# Reading a nanobody interface, one substitution at a time

The target is the STAS/SEC14 domain-containing protein from Candidatus Lokiarchaeota.

Target sequence: MKRGNQYYSVEADQEKNRVHFVMQGTIPDVETISNFEPDWHTTVGELKSGFTILGDLSKCAPLPEDVEALNQQVQGWLMQQGCSKVAQLVGDLNVMSQVNSFAERSGMKNVLRAFNIRRTAEMWLDMK

Starting nanobody, numbered sequentially along the chain: EVQLVESGGGLVQAGGSLRLSCVASGISVEKHMLAWYRQPPGNERDWVATILGRYTAYADSVKGRFTVSRDNAKNTLYLQMNSLEPEDTATYYCWDEDNSIWGQGTLVTVSS

Backbone model:
Amino acid sequence: MKRGNQYYSVEADQEKNRVHFVMQGTIPDVETISNFEPDWHTTVGELKSGFTILGDLSKCAPLPEDVEALNQQVQGWLMQQGCSKVAQLVGDLNVMSQVNSFAERSGMKNVLRAFNIRRTAEMWLDMK
Amino acid sequence: EVQLVESGGGLVQAGGSLRLSCVASGISVEKHMLAWYRQPPGNERDWVATILGRYTAYADSVKGRFTVSRDNAKNTLYLQMNSLEPEDTATYYCWDEDNSIWGQGTLVTVSS
Repeated sequence: MKRGNQYYSVEADQEKNRVHFVMQGTIPDVETISNFEPDWHTTVGELKSGFTILGDLSKCAPLPEDVEALNQQVQGWLMQQGCSKVAQLVGDLNVMSQVNSFAERSGMKNVLRAFNIRRTAEMWLDMK
Repeated sequence: EVQLVESGGGLVQAGGSLRLSCVASGISVEKHMLAWYRQPPGNERDWVATILGRYTAYADSVKGRFTVSRDNAKNTLYLQMNSLEPEDTATYYCWDEDNSIWGQGTLVTVSS
């Protein structure tokens, strides 16, 4: 079941043990996405430890500080629930390089990677 | 230090074939996610193909005409381009996804 609103969606893919996540548009504040945390909690509850995330942020404008902080808090919780890999689709090769450089410097390159092509993100997530 | 060096570009008639090479140093082509991109004149860089282990993926515009492969002994990535069209004219770049490193590019011109 897909959960969310016009700005985000989360959906469990039990066959692949994967969350399909979308964030899009210009999200003005945390109130606009008040169900964000419960939607993530419910969706992850349909999956097993070791799940992966395919996050499509390619059509998302920069997040306000409060929305960014909420997203980071949820990311921390996801790791505690046994998330094994996160692939982020981004709309710009420079953004892709920035995220990947951060993942390398922080020791997260095996867990977090940015891609501009959905099929290459899926290839990486399928590799185990 | 990681380096990627492309070669094999040139002028070819429509319907023809070319094989591009990307010689890698500082990495193993066997173990890295590697890709080909192309930049048509006056346009942005477009994804062409990716290889990871035995898995490959292709842009719809080149599927069935182009083949990505590698030679682990020579540490080289290849792009075999068949049935070339004028729209394939571009500078072709090798890309190491793992290190976010580009090669210098090799120009392919397809004439009608």

All structures and all changes in binding described here are computed; none has been measured in a laboratory.

## 1. H32D and A57L

The starting nanobody is the first parent, the design each new one is compared with. What happens when H32 in CDR1 becomes aspartate and A57 in CDR2 becomes leucine?

Prediction: the design is superior by the score and becomes the parent. A57 only grazes the target's R119 and M123, while L57 lies firmly against R119, T120 and M123. Residue 32 has no steady partner before or after. The larger, oilier leucine probably helps, but the two substitutions came together, so neither can be credited alone.

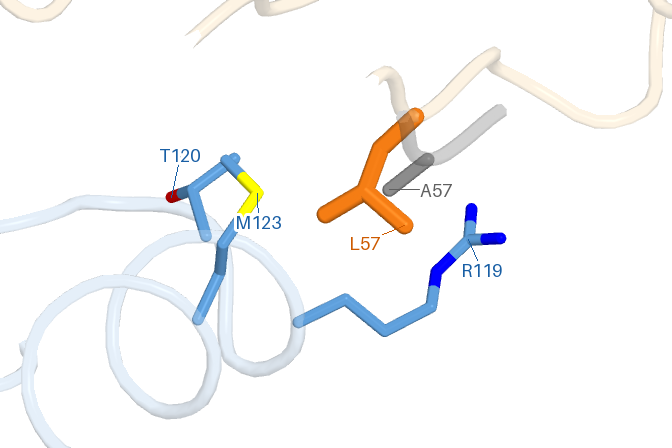
Close-up of A57L, with the old side chain gray, the new one orange and the target's R119, T120 and M123 blue. In every panel, a dashed line is a polar contact in that particular model; a bond that most other predictions lack is treated as absent in the text.

## 2. V29I

V29 sits in CDR1. Does one extra carbon there matter?

Prediction: predicted affinity is higher, and I29 is carried forward. Neither side chain holds a steady contact with the target, so any benefit must be indirect. Elsewhere, the binder's M33 gains target M123 but loses T120, Y37 reaches L93, and S100 hydrogen-bonds to the backbone of S97. The contacts don't show how residue 29 would bring this about.

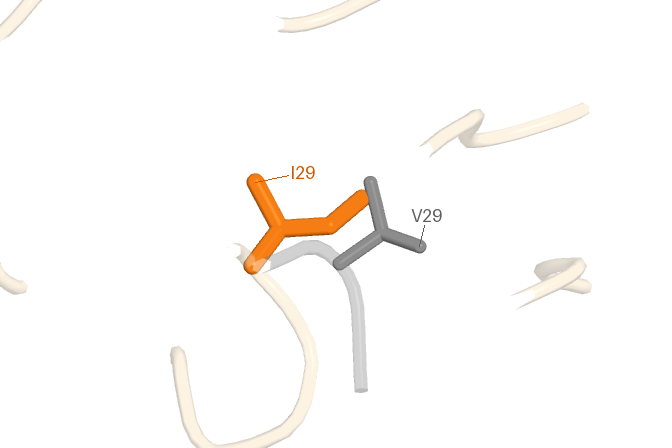
Close-up of V29I, with no target residue close enough to be drawn.

## 3. E97Q

E97 is in CDR3. What if its negative charge is removed while its size stays nearly the same?

Prediction: this design is superior by the score, and Q97 joins the parent. E97 hydrogen-bonds to the target's N100 and rests against F115. Q97 keeps F115 but trades the N100 bond for one to the backbone of A114. A neutral amide may suit these uncharged neighbors better than a carboxylate does.

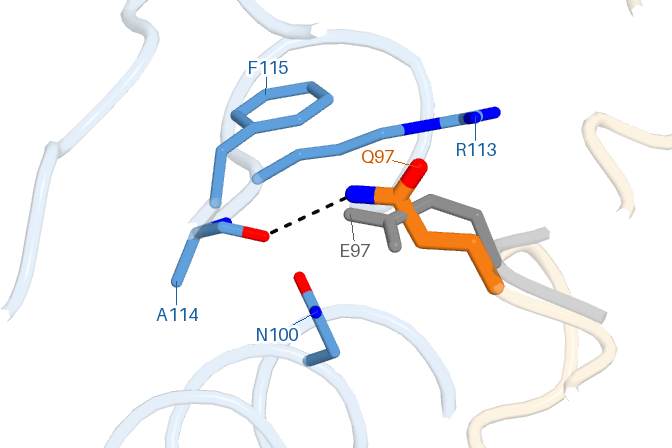
Close-up of E97Q beside the target's N100, R113, A114 and F115.

## 4. E30G, G53E, Y55D and S100A

Four substitutions arrive at once: E30G in CDR1, G53E and Y55D in CDR2, and S100A in CDR3. Where does the set lead?

Prediction: predicted affinity is higher again, and all four enter the parent. S100 gives up hydrogen bonds to the backbones of the target's S97 and S101, yet A100 still sits against N100 and S101. Residue 30 touches nothing steadily, E53 just reaches M127, and position 55 only brushes M123 either way. Nearby, W95 and Q97 both gain N100. The small, nonpolar alanine may fit closely here, but nothing separates the four effects.

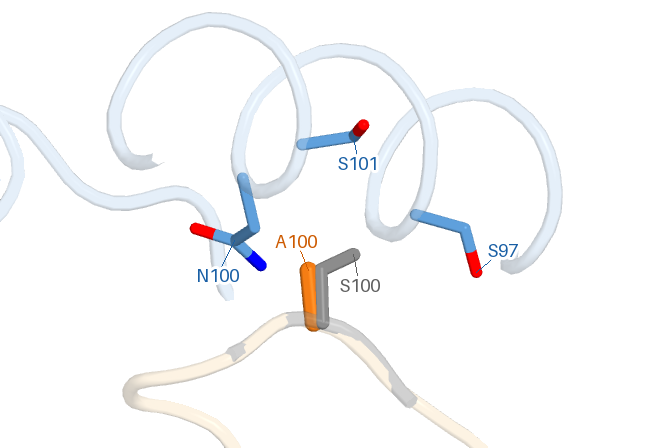
Close-up of S100A beside the target's S97, N100 and S101.

## 5. L57R

What if L57 in CDR2 becomes a long, positively charged arginine?

Prediction: the design is far inferior by the score, so the parent stays. L57 lies against the target's R119, T120 and M123; R57 meets M123 and M127 instead, and the whole binding pose shifts. Y37 loses L93 and N116. The binder's D32 gains a salt bridge with K109, but it also comes near the like-charged E104. One likely factor is that a positive side chain is poorly suited to a place beside R119.

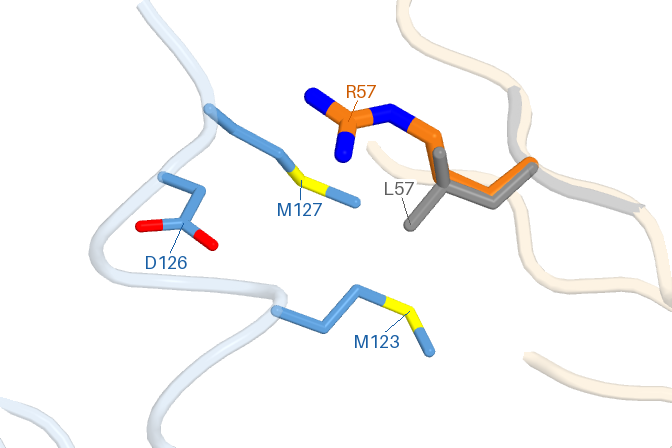
Close-up of L57R, the old binder laid onto the new pose, with the target's M123, D126 and M127.

## 6. E53W

Can a large aromatic ring at position 53 in CDR2 find something to hold?

Prediction: the score is essentially unchanged, and the parent keeps E53. Glutamate and tryptophan alike make only slight contact with the target's M127. Extra size probably brings little when it gains no new contact.

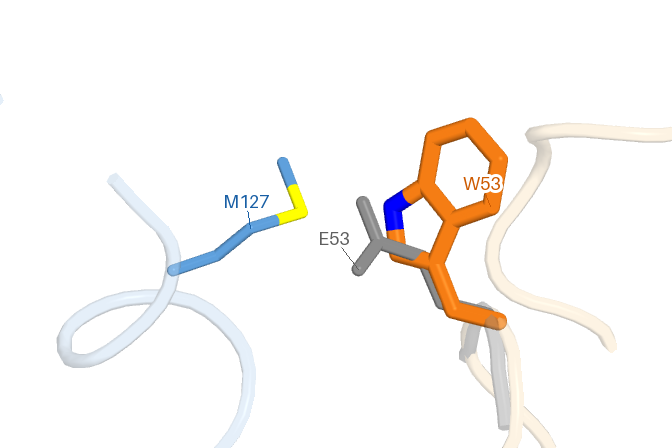
Close-up of E53W beside the target's M127.

## 7. G30R

Residue 30, in CDR1, is now glycine. Does a long, charged arginine change the picture?

Prediction: predicted affinity is about level with the parent's, and G30 remains. Neither residue has a steady target contact. The position probably lies too far from the target for its side chain to matter much.

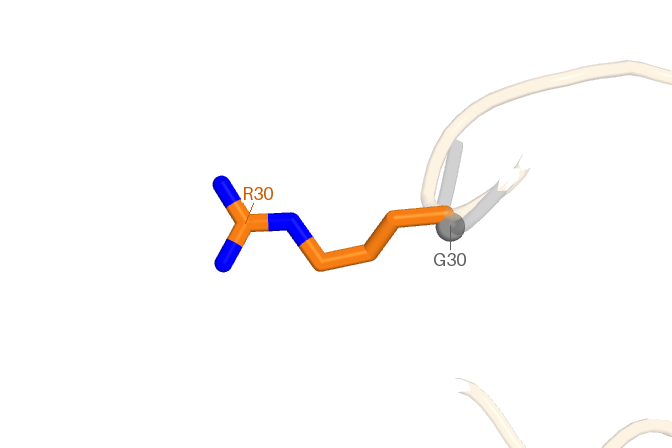
Close-up of G30R, with no target residue close enough to be drawn.

## 8. T56W

T56 is in CDR2, next to the influential L57. Would tryptophan here add to the interface?

Prediction: the design scores about the same, so T56 stays. Threonine grazes the target's M123, and so does tryptophan. The added aromatic surface seems to find no further partner.

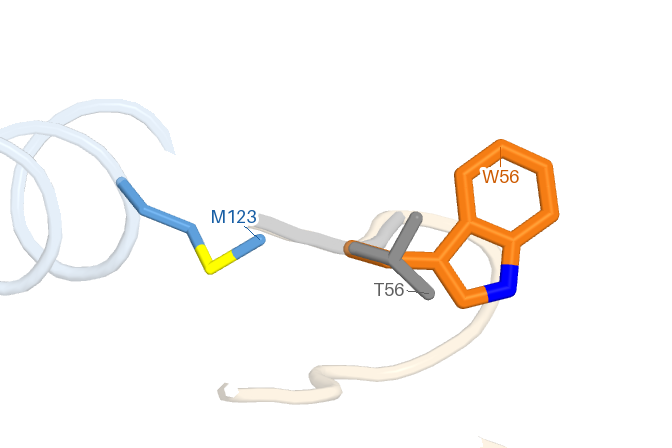
Close-up of T56W beside the target's M123.

## 9. T56L

Perhaps a smaller oily residue suits position 56 better. What does leucine do?

Prediction: again there is no real difference by the score, and the parent is kept. L56 makes the same glancing contact with the target's M123 as T56. Oiliness alone seems to matter little at this spot.

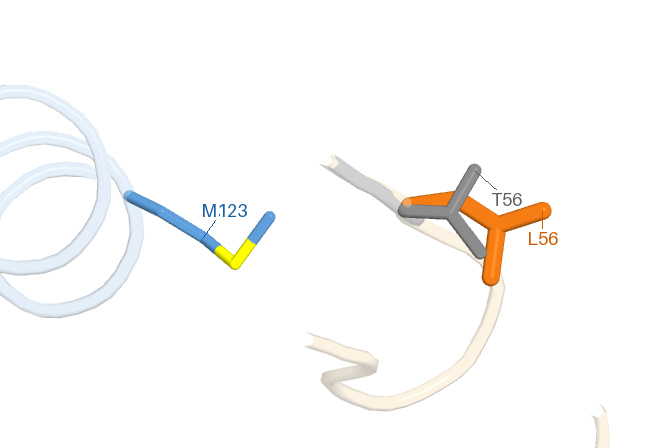
Close-up of T56L beside the target's M123.

## 10. D55L, Q97A, D98G and A100L

This design makes CDR2 oilier with D55L and reworks CDR3 with Q97A, D98G and A100L. Is that a good exchange?

Prediction: predicted affinity is far lower, and none of the four is kept. L55 now lies against the target's M123, and L100 spreads over N100, E104 and K109. In return, D98 loses its salt bridge with R113, and Q97 loses its side-chain hydrogen bonds to N100 and the A114 backbone, along with F115. Only A97's backbone bonds to R113. The lost polar contacts may outweigh the added oily ones, though the blame can't be divided.

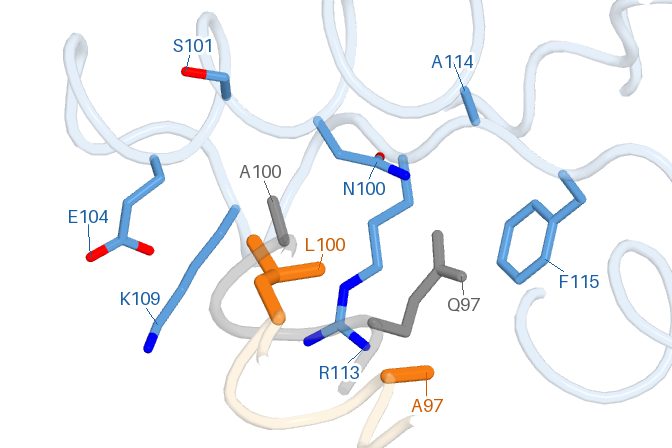
Close-up of A100L and Q97A beside the target's N100, S101, E104, K109, R113, A114 and F115.

## 11. D98S and N99M

Two neighbors in CDR3 change: D98 to a small, neutral serine and N99 to methionine. Does the loop depend on D98's charge?

Prediction: the pair scores about the same as the parent, which stays. D98's salt bridge with the target's R113 becomes a hydrogen bond from S98, and M99 settles against E104, which N99 only grazes. W95 and Q97 lose N100. Serine's polar contact may partly stand in for the charge, but M99 could be masking a cost.

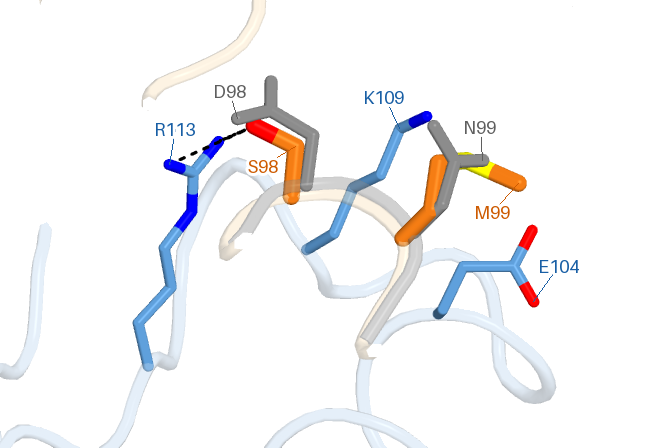
Close-up of D98S and N99M beside the target's E104, K109 and R113.

## 12. N99Y

What if N99 alone becomes a tyrosine?

Prediction: predicted affinity hardly moves, and N99 is retained. Asparagine lightly touches the target's E104 and K109; tyrosine rests more fully on E104. An aromatic ring probably gains little from a charged carboxylate.

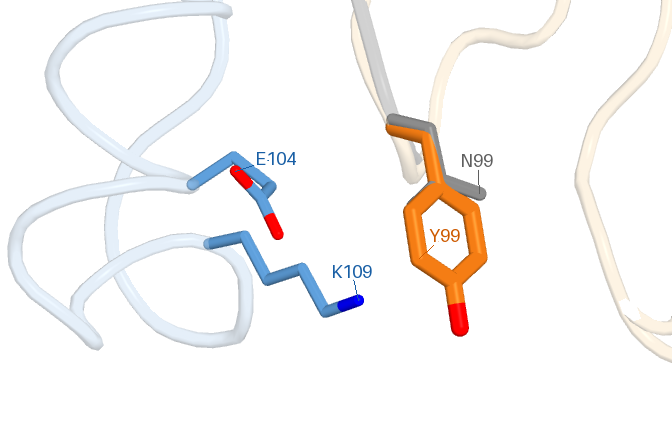
Close-up of N99Y beside the target's E104 and K109.

## 13. N99G

And if the side chain at 99 is taken away altogether?

Prediction: the score is about level once more, and the parent is unchanged. G99 still skims the target's E104 but no longer K109. The asparagine side chain probably contributes little.

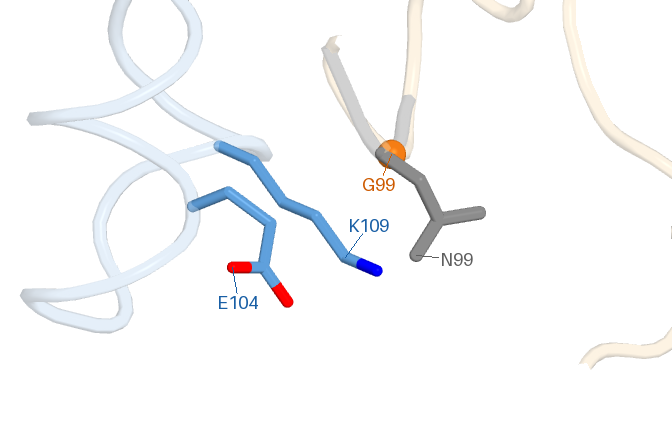
Close-up of N99G beside the target's E104 and K109.

## 14. L52F, D55N, L57W and D98F

Three aromatic rings come in at L52F and L57W in CDR2 and D98F in CDR3, along with D55N in CDR2. Do bigger side chains hold better?

Prediction: the design is far inferior by the score, and the parent stands. The pose shifts. F52 trades the target's M123 for W124 while keeping M127; W57 leaves R119 and T120 for M127; N55 also meets M127. F98 lies on R113 and F115 without the salt bridge. M33 loses F115 and W124. The bulk may not fit where the leucines sat, but the four effects can't be separated.

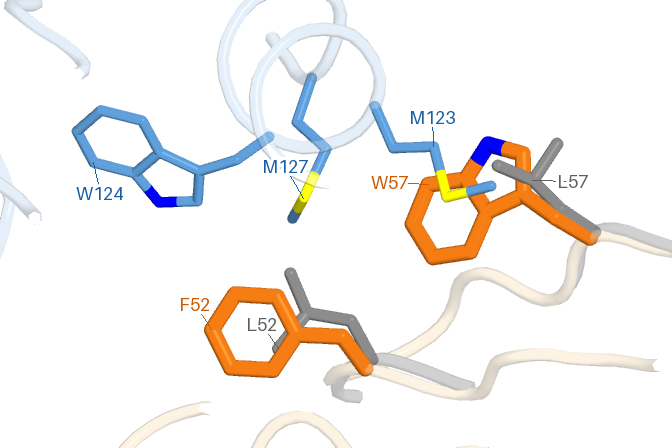
Close-up of L57W and L52F, the old binder laid onto the new pose, with the target's M123, W124 and M127.

## 15. L57K and N99L

Here lysine replaces L57 in CDR2 while leucine replaces N99 in CDR3. What follows?

Prediction: predicted affinity is far lower, so both are dropped. K57 leaves the target's R119 and T120 for M127, keeping M123, and the pose shifts much as it does with R57. L99 only skims S97. M33 loses T120 and M123, and Y37 loses L93. Positive charge near R119 is again a likely culprit, though N99L was never tried alone.

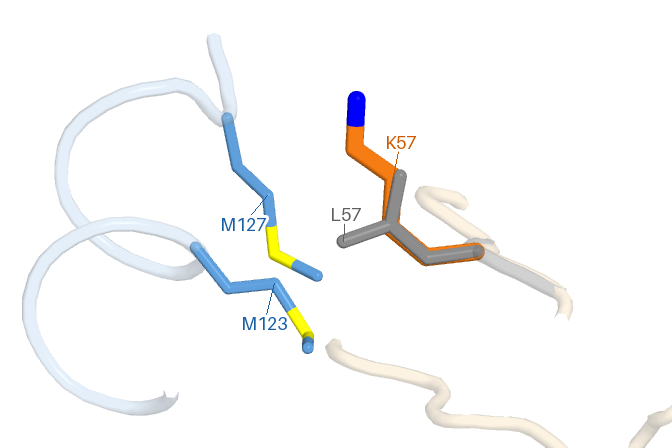
Close-up of L57K, the old binder laid onto the new pose, with the target's M123 and M127.

## 16. T50P

T50, in CDR2, lies against the target's T120. Can proline take its place?

Prediction: this single substitution is far inferior by the score, and T50 stays. P50 only grazes T120. M33 loses T120 and M123 while gaining R113, and Y37 loses L93. Proline's rigid shape may be a poor match here.

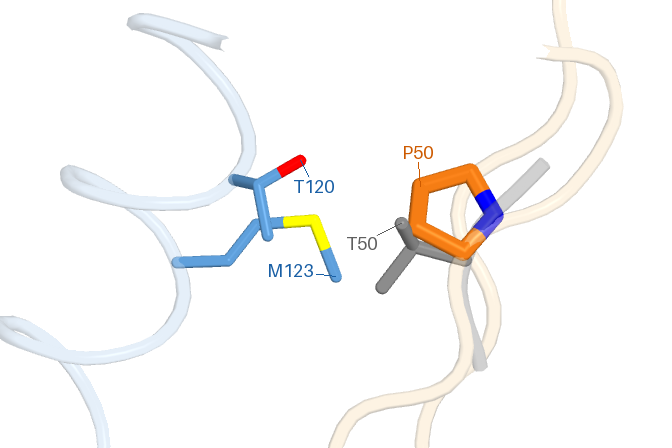
Close-up of T50P beside the target's T120 and M123.

## The best design

The best design is the fourth, far superior to the starting nanobody by the score.

Final sequence: EVQLVESGGGLVQAGGSLRLSCVASGISIGKDMLAWYRQPPGNERDWVATILERDTLYADSVKGRFTVSRDNAKNTLYLQMNSLEPEDTATYYCWDQDNAIWGQGTLVTVSS

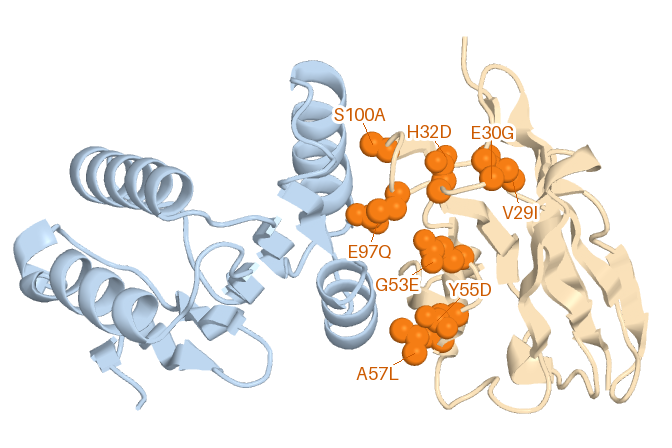
The whole final complex, with the target pale blue, the binder pale orange and the side chains that differ from the start shown as orange spheres.

## What this target wants from a binder

The predictions favor an oily patch on the binder facing the target's helix residues T120, M123 and W124 and nearby F115 and M127. M33, W47, L52 and L57 supply it. Position 57 favors leucine: arginine alone is far worse, and lysine and tryptophan appear only in far worse combinations. T50 should stay, at least in preference to proline.

CDR3 favors a mix. W95 lies along M96, S97 and N100, and a small A100 fits beside N100 and S101. Q97, neutral and polar, serves N100, the A114 backbone and F115. D98 pairs with R113, though serine seems tolerable when N99M comes with it.

Positions 30, 53, 56 and 99 offer little: the single substitutions tried there leave the score about level. What the predictions advise against is positive charge at 57, proline at 50, and wholesale swaps that trade CDR3's polar contacts for oily bulk, though which part of those swaps does the harm remains unresolved.